# Side-chain choices in a minibinder against a TnsA endonuclease N-terminal domain-containing protein

A phenylalanine on one of the target's helices marks this binding site, a largely nonpolar patch accompanied by several charged side chains. The target is a TnsA endonuclease N-terminal domain-containing protein from Gammaproteobacteria, and the binder is a 92-residue miniprotein that meets it mainly through β-strands.

Target sequence: MEACRSDDTAPRRGRRGRVAGRHVNLNEESHVTQTPPPVPPNAGLRRQLGAAFDKPPDSAGILQGVRPMRSGLAHVRIVHVPSRKNGNHMIACEGSLEEKAVLCLELDPTVDAYRCQPFAMKGPEGGRMVPDFAIRRGHSYAVIDIKPEGQLLRQTVATRIRWARHQLAESGIPHFLFTERILERQPDLQIRSQLKAGIPVALTAHQRQQLLACLHDAPLTVRQLRAEAIDRGISPFAVERLALLEDLRFSLHTHWSEITPLGGHTHEYTSCHVSGWGTVRDVCLPL

Starting binder sequence: GSELIRFIIDGKKVEVQKTDNNGVIIRVKKPDGRKLVIFAQLQDLADVDDDDPDKPKNWFVYIDRDGDSRFLDLRMSRRDLAKFALAVIRSF

Computed backbone of the complex, before any changes:
Amino acid sequence: MEACRSDDTAPRRGRRGRVAGRHVNLNEESHVTQTPPPVPPNAGLRRQLGAAFDKPPDSAGILQGVRPMRSGLAHVRIVHVPSRKNGNHMIACEGSLEEKAVLCLELDPTVDAYRCQPFAMKGPEGGRMVPDFAIRRGHSYAVIDIKPEGQLLRQTVATRIRWARHQLAESGIPHFLFTERILERQPDLQIRSQLKAGIPVALTAHQRQQLLACLHDAPLTVRQLRAEAIDRGISPFAVERLALLEDLRFSLHTHWSEITPLGGHTHEYTSCHVSGWGTVRDVCLPL
Amino acid sequence: GSELIRFIIDGKKVEVQKTDNNGVIIRVKKPDGRKLVIFAQLQDLADVDDDDPDKPKNWFVYIDRDGDSRFLDLRMSRRDLAKFALAVIRSF
């Protein structure tokens, strides 16, 4: 179980309008507990990490984490985020920070794939810990934990994070920590939230070239390029798709809006494009 | 290349066209020349083949009311989305 948000950007996906996706109720799952599998020794973390990327989606096409889904009288709100990096499957997220992290991972050009709740590991007192994400970057992996900054003031939370970082380092796996300081930074969050509309868009090479040709002589605003797409029967979210493909130059220092100027590769007026945000490694908070 | 379907609703010229991603573009032109565009597209590509009109699905929606644009992230059935679009057209 399962799956919540206000988005700081406009226009905005409602927080799922709000309700959990799977309709299994507590009454149908009258059993009280499910015993999770034994946690393997932490010496095997590289193997577990590799196996996490082999886990198939469930029957509904959703990539589920290893944490038990909640069941019962109260439904946990779960948000599903589309992911081209994970085989065009939906990713299940249980919190607003996790959803914002998924947007960062989906849009980071150095991240090839990622998994939520990828595996269980032993904690410092033998308990069970589940990292929030695993990512793949080329031939290497990393693990990411998400914590509200205020929770880092608790000594037990900080100890568990340092323990996890040390255990992962023993297996050669980098560990990064994200808080709302990174995940909710503006205008970055607003831009990511807007660009997510480009994730499910497919453009042929011909469509891509037609739209880029509109930028040959001068920049267009977002709305002007949408109008060119619409006139050709192409999704107006082709604009966001072109941004995700790094075909467009635009500012990362102002909110994305219908008046945002867009340039092609040959225009120097645009200060940056999506790859100018840096990588996961570059934007993570140190411990 | 999808076929255009043309309507008149409340004296407004309405054109409906599918995109390659099973998105729908609705273009509306008023007699005074003002224009409305509505676009809706499924967020989940696996939902493309699910034709149940009453099952809630996640949509990205773009509305441009004669230059006043907004992007909406909606969860509704195909039937409810059609009712929403019609309401937008009639309010224009």

That phenylalanine is Phe237, and the starting binder touches it with Phe39, Phe60, Tyr62 and Phe71. Each mutant is built on and compared with the template, meaning the best design so far. All structures and outcomes here are computed, not measured.

## 1. R27E and L72Y

Together, R27E and L72Y seem to diminish predicted affinity greatly. In the template, Arg27 on strand 3 lies against target Ile230 and hydrogen-bonds to its backbone, while Leu72 on strand 6 has no lasting target contact. The mutant cannot be placed reliably on the target. Glutamate cannot donate that hydrogen bond, but either replacement could be responsible, and neither is kept.

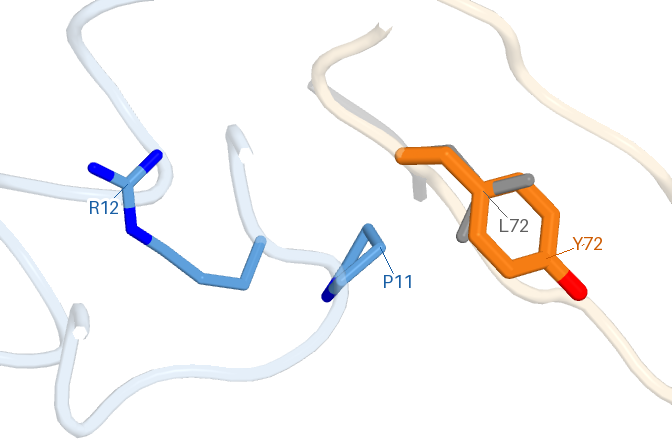
L72Y near target Pro11 and Arg12, with the mutant laid onto the template's pose, the old side chain gray, the new one orange and target residues blue. In every panel, a dashed line is a polar contact in that particular model; the text counts only contacts that most of the models share.

## 2. L72W

Here L72W is examined. Predicted binding is diminished by it. Neither leucine nor tryptophan holds a target contact, but binder Tyr62 loses its hydrogen bond to target Glu258. The bulky ring may act indirectly, by disturbing the binder's sheet.

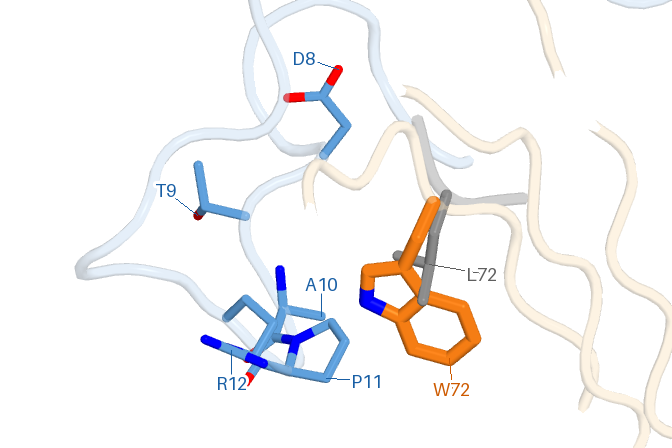
L72W with the target stretch from Asp8 to Arg12.

## 3. L72M and R75Y

Modelled binding by the L72M and R75Y mutant trails that of the template by a wide margin. Both positions are on binder strand 6, where Leu72 has no regular target partner and Arg75 only grazes target Arg16. The mutant has no dependable binding pose, which such sparse contacts do not explain.

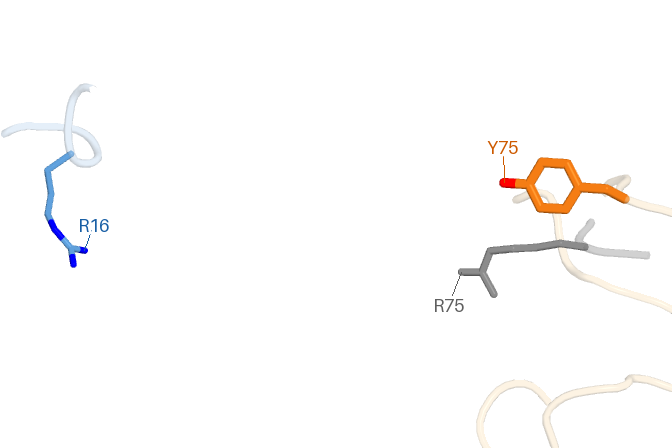
R75Y beside target Arg16.

## 4. L72A

L72A seems to diminish computed affinity sharply, and the binder's placement becomes uncertain. Binder Leu72 has no stable target contact to lose, yet both a smaller and a larger side chain fare worse. Leucine probably has the right size to support the binder's own fold, next to the interface residue Phe71.

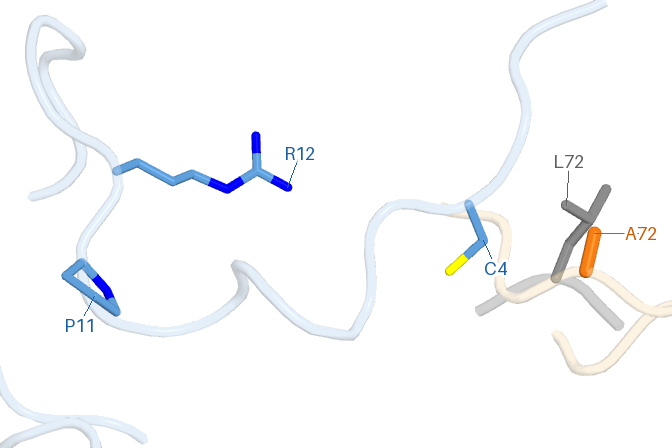
L72A with target Cys4, Pro11 and Arg12.

## 5. V61Y

Here V61Y is examined. Predicted binding is greatly diminished by it. Val61 on binder strand 5 only brushes target Phe237, and the tyrosine mutant yields no trustworthy pose. Side chains alternate faces along a strand, so this one probably points away from its neighbours Phe60 and Tyr62 and into the binder, where a large ring may not fit.

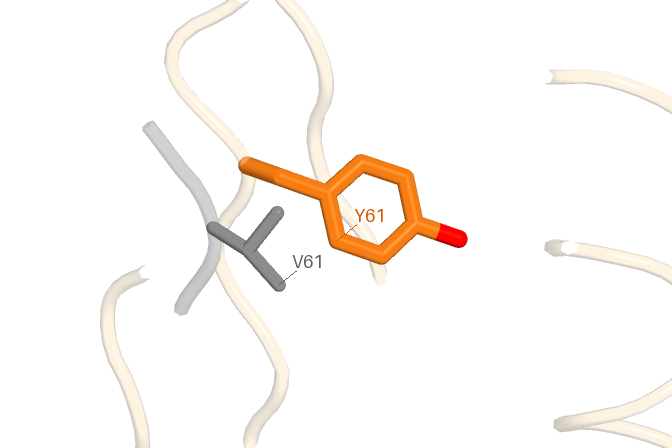
V61Y, with no target residue close enough to be drawn.

## 6. Q17R

Computed binding by the Q17R mutant resembles that of the template, which stays unchanged. On binder strand 2, glutamine skims target Gly233, and arginine extends this faint contact to Ile230 and Asp231. Binder Thr19 gains contact with target Gly233 and Ile234, and binder Asp20 forms a backbone hydrogen bond with Gly233. Meanwhile binder Ile25 leaves Gly233, and binder Arg27 loses its hydrogen bond to Ile230. The gains and losses may cancel.

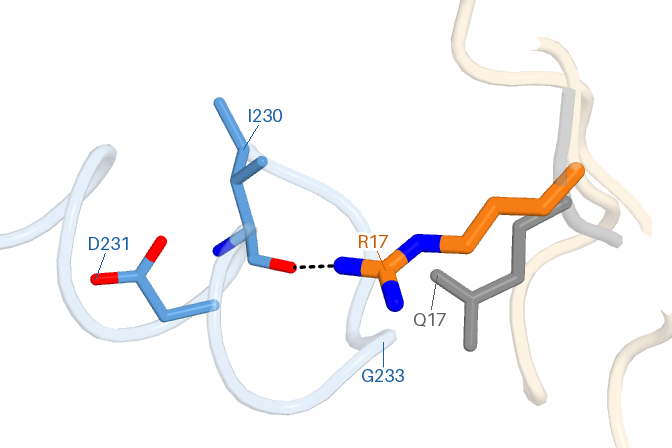
Q17R with target Ile230, Asp231 and Gly233.

## 7. D20L and R70F

D20L and R70F together seem to enhance predicted affinity greatly, and this mutant becomes the template. Asp20 on binder strand 2 hydrogen-bonds to target Gln207, whereas leucine rests against target Ala202 and Leu203. A hydrophobic side chain plausibly suits this nonpolar loop better than a carboxylate. Position 70 on strand 6 has no persistent target contact before or after.

The binder also shifts, bringing its Thr19, Gln41 and Phe71 against target Ile234, Pro200 and Arg226, respectively. Its Asn21 loses a hydrogen bond to the Ala202 backbone, and its Ile25 and Phe71 part from target Ile230 and Ala197. Leu20 offers the more visible explanation, but the effects of the two replacements cannot be separated.

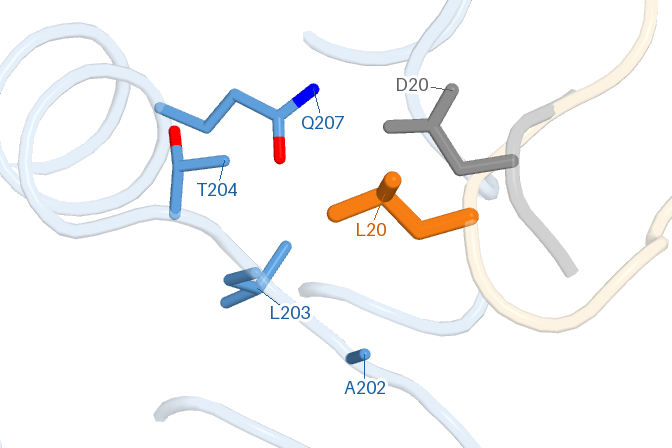
D20L with target Ala202, Leu203, Thr204 and Gln207.

## 8. Q43L and F71Q

Here Q43L and F71Q are examined. Modelled binding is diminished by the pair. Phe71 on binder strand 6 touches target Arg226, Phe237 and Glu258, and glutamine retains only Phe237. Binder loop position 43 stays marginal, near target Pro200. In the shifted pose, binder Tyr62 reaches target Ile230, while binder Ser69 no longer rests on Glu258. Losing the broad aromatic face is a likely cost, although Q43L may contribute.

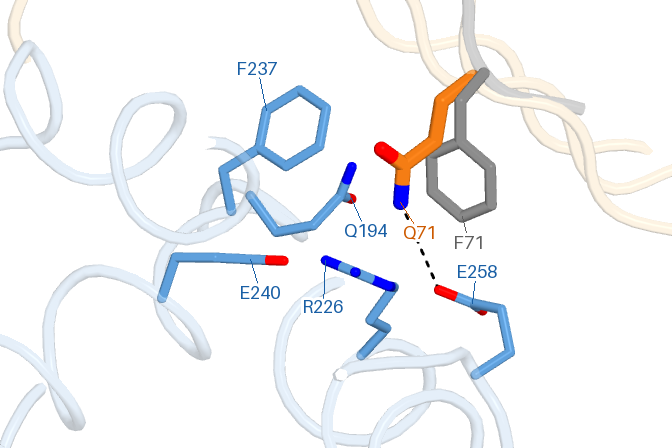
F71Q with target Arg226, Phe237 and Glu258, the old binder laid onto the new pose.

## 9. F60Y

Predicted binding by the F60Y mutant resembles that of the template, so Phe60 stays. Although the pose moves, either ring on binder strand 5 contacts target Lys196, Ala197, Pro200 and Phe237. The shared ring appears to do the work, with no evident benefit from the hydroxyl.

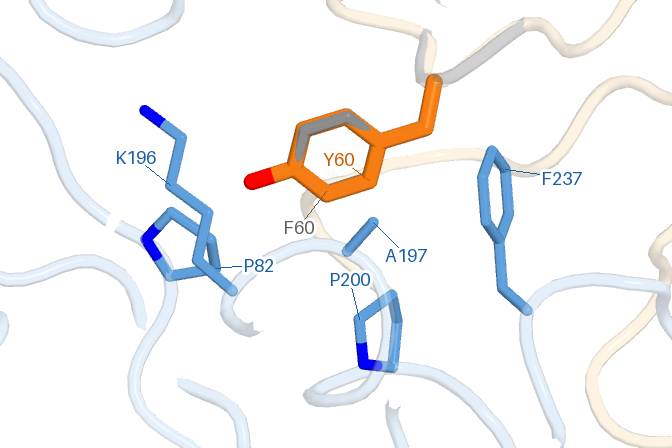
F60Y with target Lys196, Ala197, Pro200 and Phe237, the old binder laid onto the new pose.

## 10. I25S

I25S seems to diminish modelled affinity severely. Ile25 on binder strand 3 covers target Gly233, while serine makes no lasting contact. The binder resettles, and its Leu20 leaves target Ala202 and Leu203 for a backbone hydrogen bond with Gly233. Binder Asn21 moves its hydrogen bond from the backbone of target Pro200 to that of Ala202. Isoleucine's nonpolar bulk may both fill the space beside the glycine and hold this part of the sheet in position.

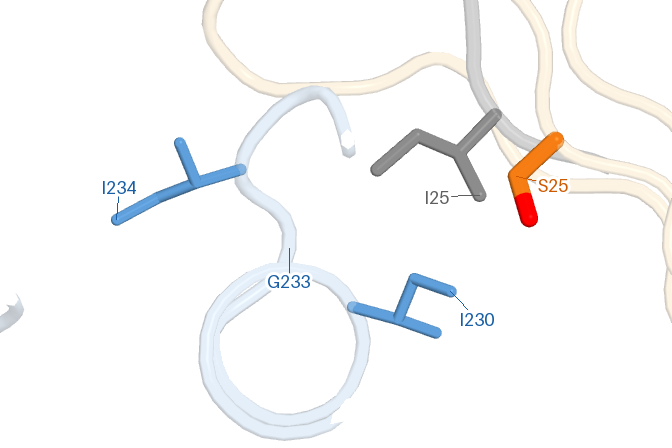
I25S with target Ile230, Gly233 and Ile234.

## 11. R65K

Here R65K is examined. Computed binding is essentially unaffected by it, and it is not carried forward. The pose shifts, but neither side chain at this strand 5 position engages the target consistently. Exchanging one positive residue for another away from the contacts apparently matters little.

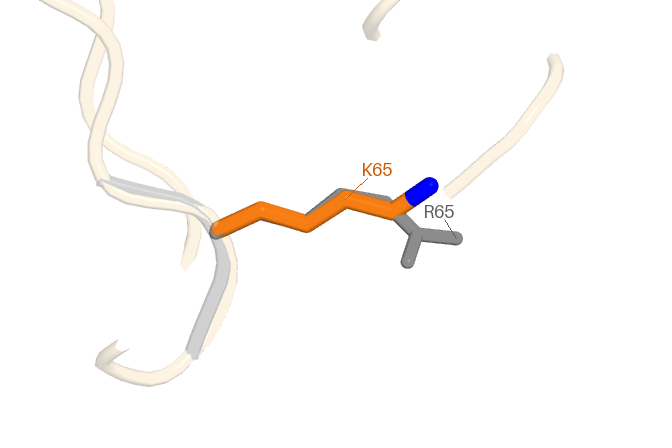
R65K, with the old binder laid onto the new pose and no target residue near enough to be drawn.

## 12. Q41R and S69N

Predicted binding by the Q41R and S69N mutant falls far behind that of the template. Gln41 on binder strand 4 lies against target Pro200, which arginine merely grazes. Ser69 on strand 6 hydrogen-bonds to target Arg223 and Glu258, whereas asparagine bonds to the backbone of target Gly14. As the pose changes, binder Asp44, Leu45 and Phe60 lose contact with target Met90, Pro200 and Lys196, respectively. A small hydroxyl that both donates and accepts hydrogen bonds may suit the charged pair better, but either replacement could drive the loss.

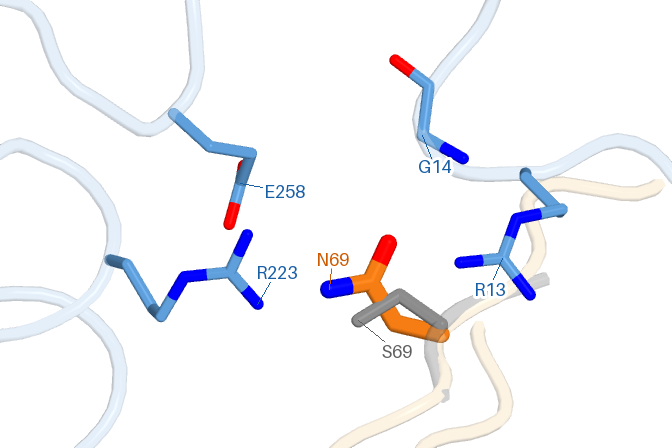
S69N with target Gly14, Arg223 and Glu258, the old binder laid onto the new pose.

## 13. D44N

D44N seems to enhance predicted affinity, and the mutant becomes the template. This binder loop residue keeps its contact with target Met90 and adds a hydrogen bond to the backbone of target Ala60, although binder Leu45 lets go of target Pro200. Unlike aspartate, asparagine can donate a side-chain hydrogen bond, and its neutral amide may sit more comfortably beside methionine.

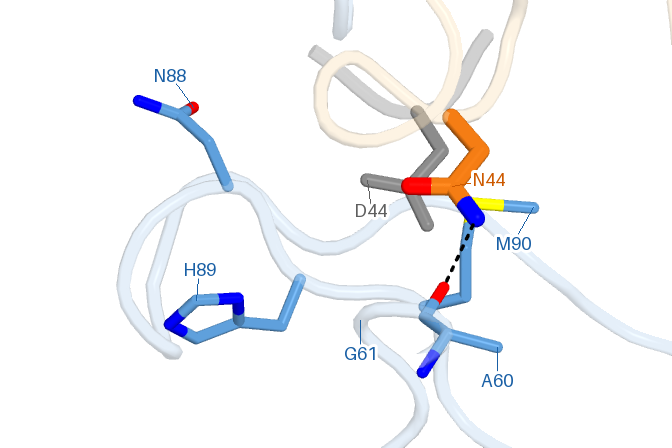
D44N with target Ala60, Gly61, Asn88 and Met90.

## 14. F60R

Here F60R is examined. Modelled binding is diminished by it. In this template, Phe60 touches target Pro82, Lys196, Ala197, Pro200 and Phe237, and arginine keeps only Phe237. The pose shifts, restoring binder Leu45 to Pro200, but the losses include the hydrogen bond from binder Asn44 to target Ala60. A flexible, positive side chain is probably a poor match for a nonpolar patch bordered by lysine.

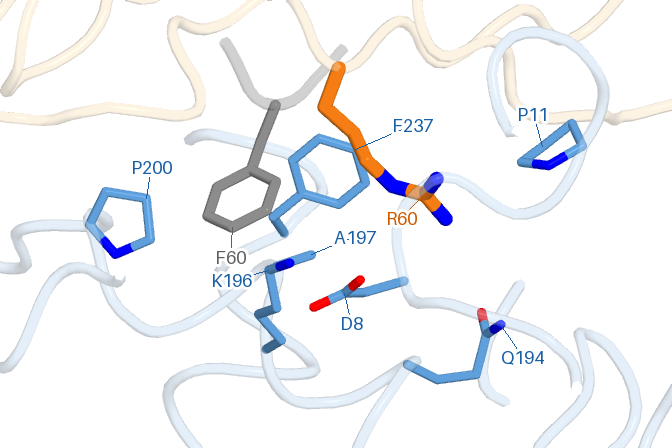
F60R with target Lys196, Ala197, Pro200 and Phe237.

## The best design and what the target wants

The best design is mutant 13, which carries D20L, R70F and D44N and is predicted to bind far better than the start.

Final binder sequence: GSELIRFIIDGKKVEVQKTLNNGVIIRVKKPDGRKLVIFAQLQNLADVDDDDPDKPKNWFVYIDRDGDSFFLDLRMSRRDLAKFALAVIRSF

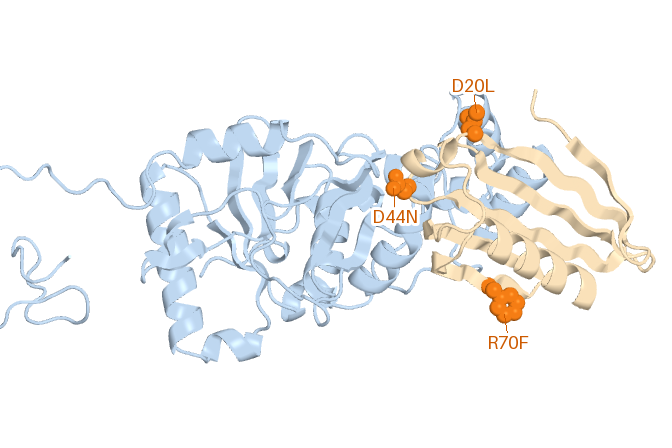
The final complex, with the target pale blue, the binder pale orange and the side chains that differ from the start as orange spheres.

The predictions favor an aromatic cluster around target Phe237, supplied by binder Phe39, Phe60, Tyr62 and Phe71, with tyrosine also acceptable at position 60. They favor nonpolar bulk at binder Ile25, over target Gly233 and Ile234. Binder Leu20, against target Ala202 and Leu203, is favored too, though it is assessed only together with Phe70.

Polar contacts complete the modelled interface. Asparagine is preferred to aspartate at binder position 44, where it reaches the backbone of target Ala60. Binder Ser69 links target Arg223 and Glu258, binder Arg27 bonds to the backbone of target Ile230, and binder Asp64 and Asp73 form salt bridges with target Arg223 and Lys196, respectively.

The predictions disfavor arginine at binder position 60 and serine at 25. R27E, Q41R, S69N and F71Q are suspect, but each appears only in a double mutant. Binder Val61 and Leu72 are best left alone: they hardly meet the target, yet every mutant that alters them fares worse, probably because they support the sheet that does.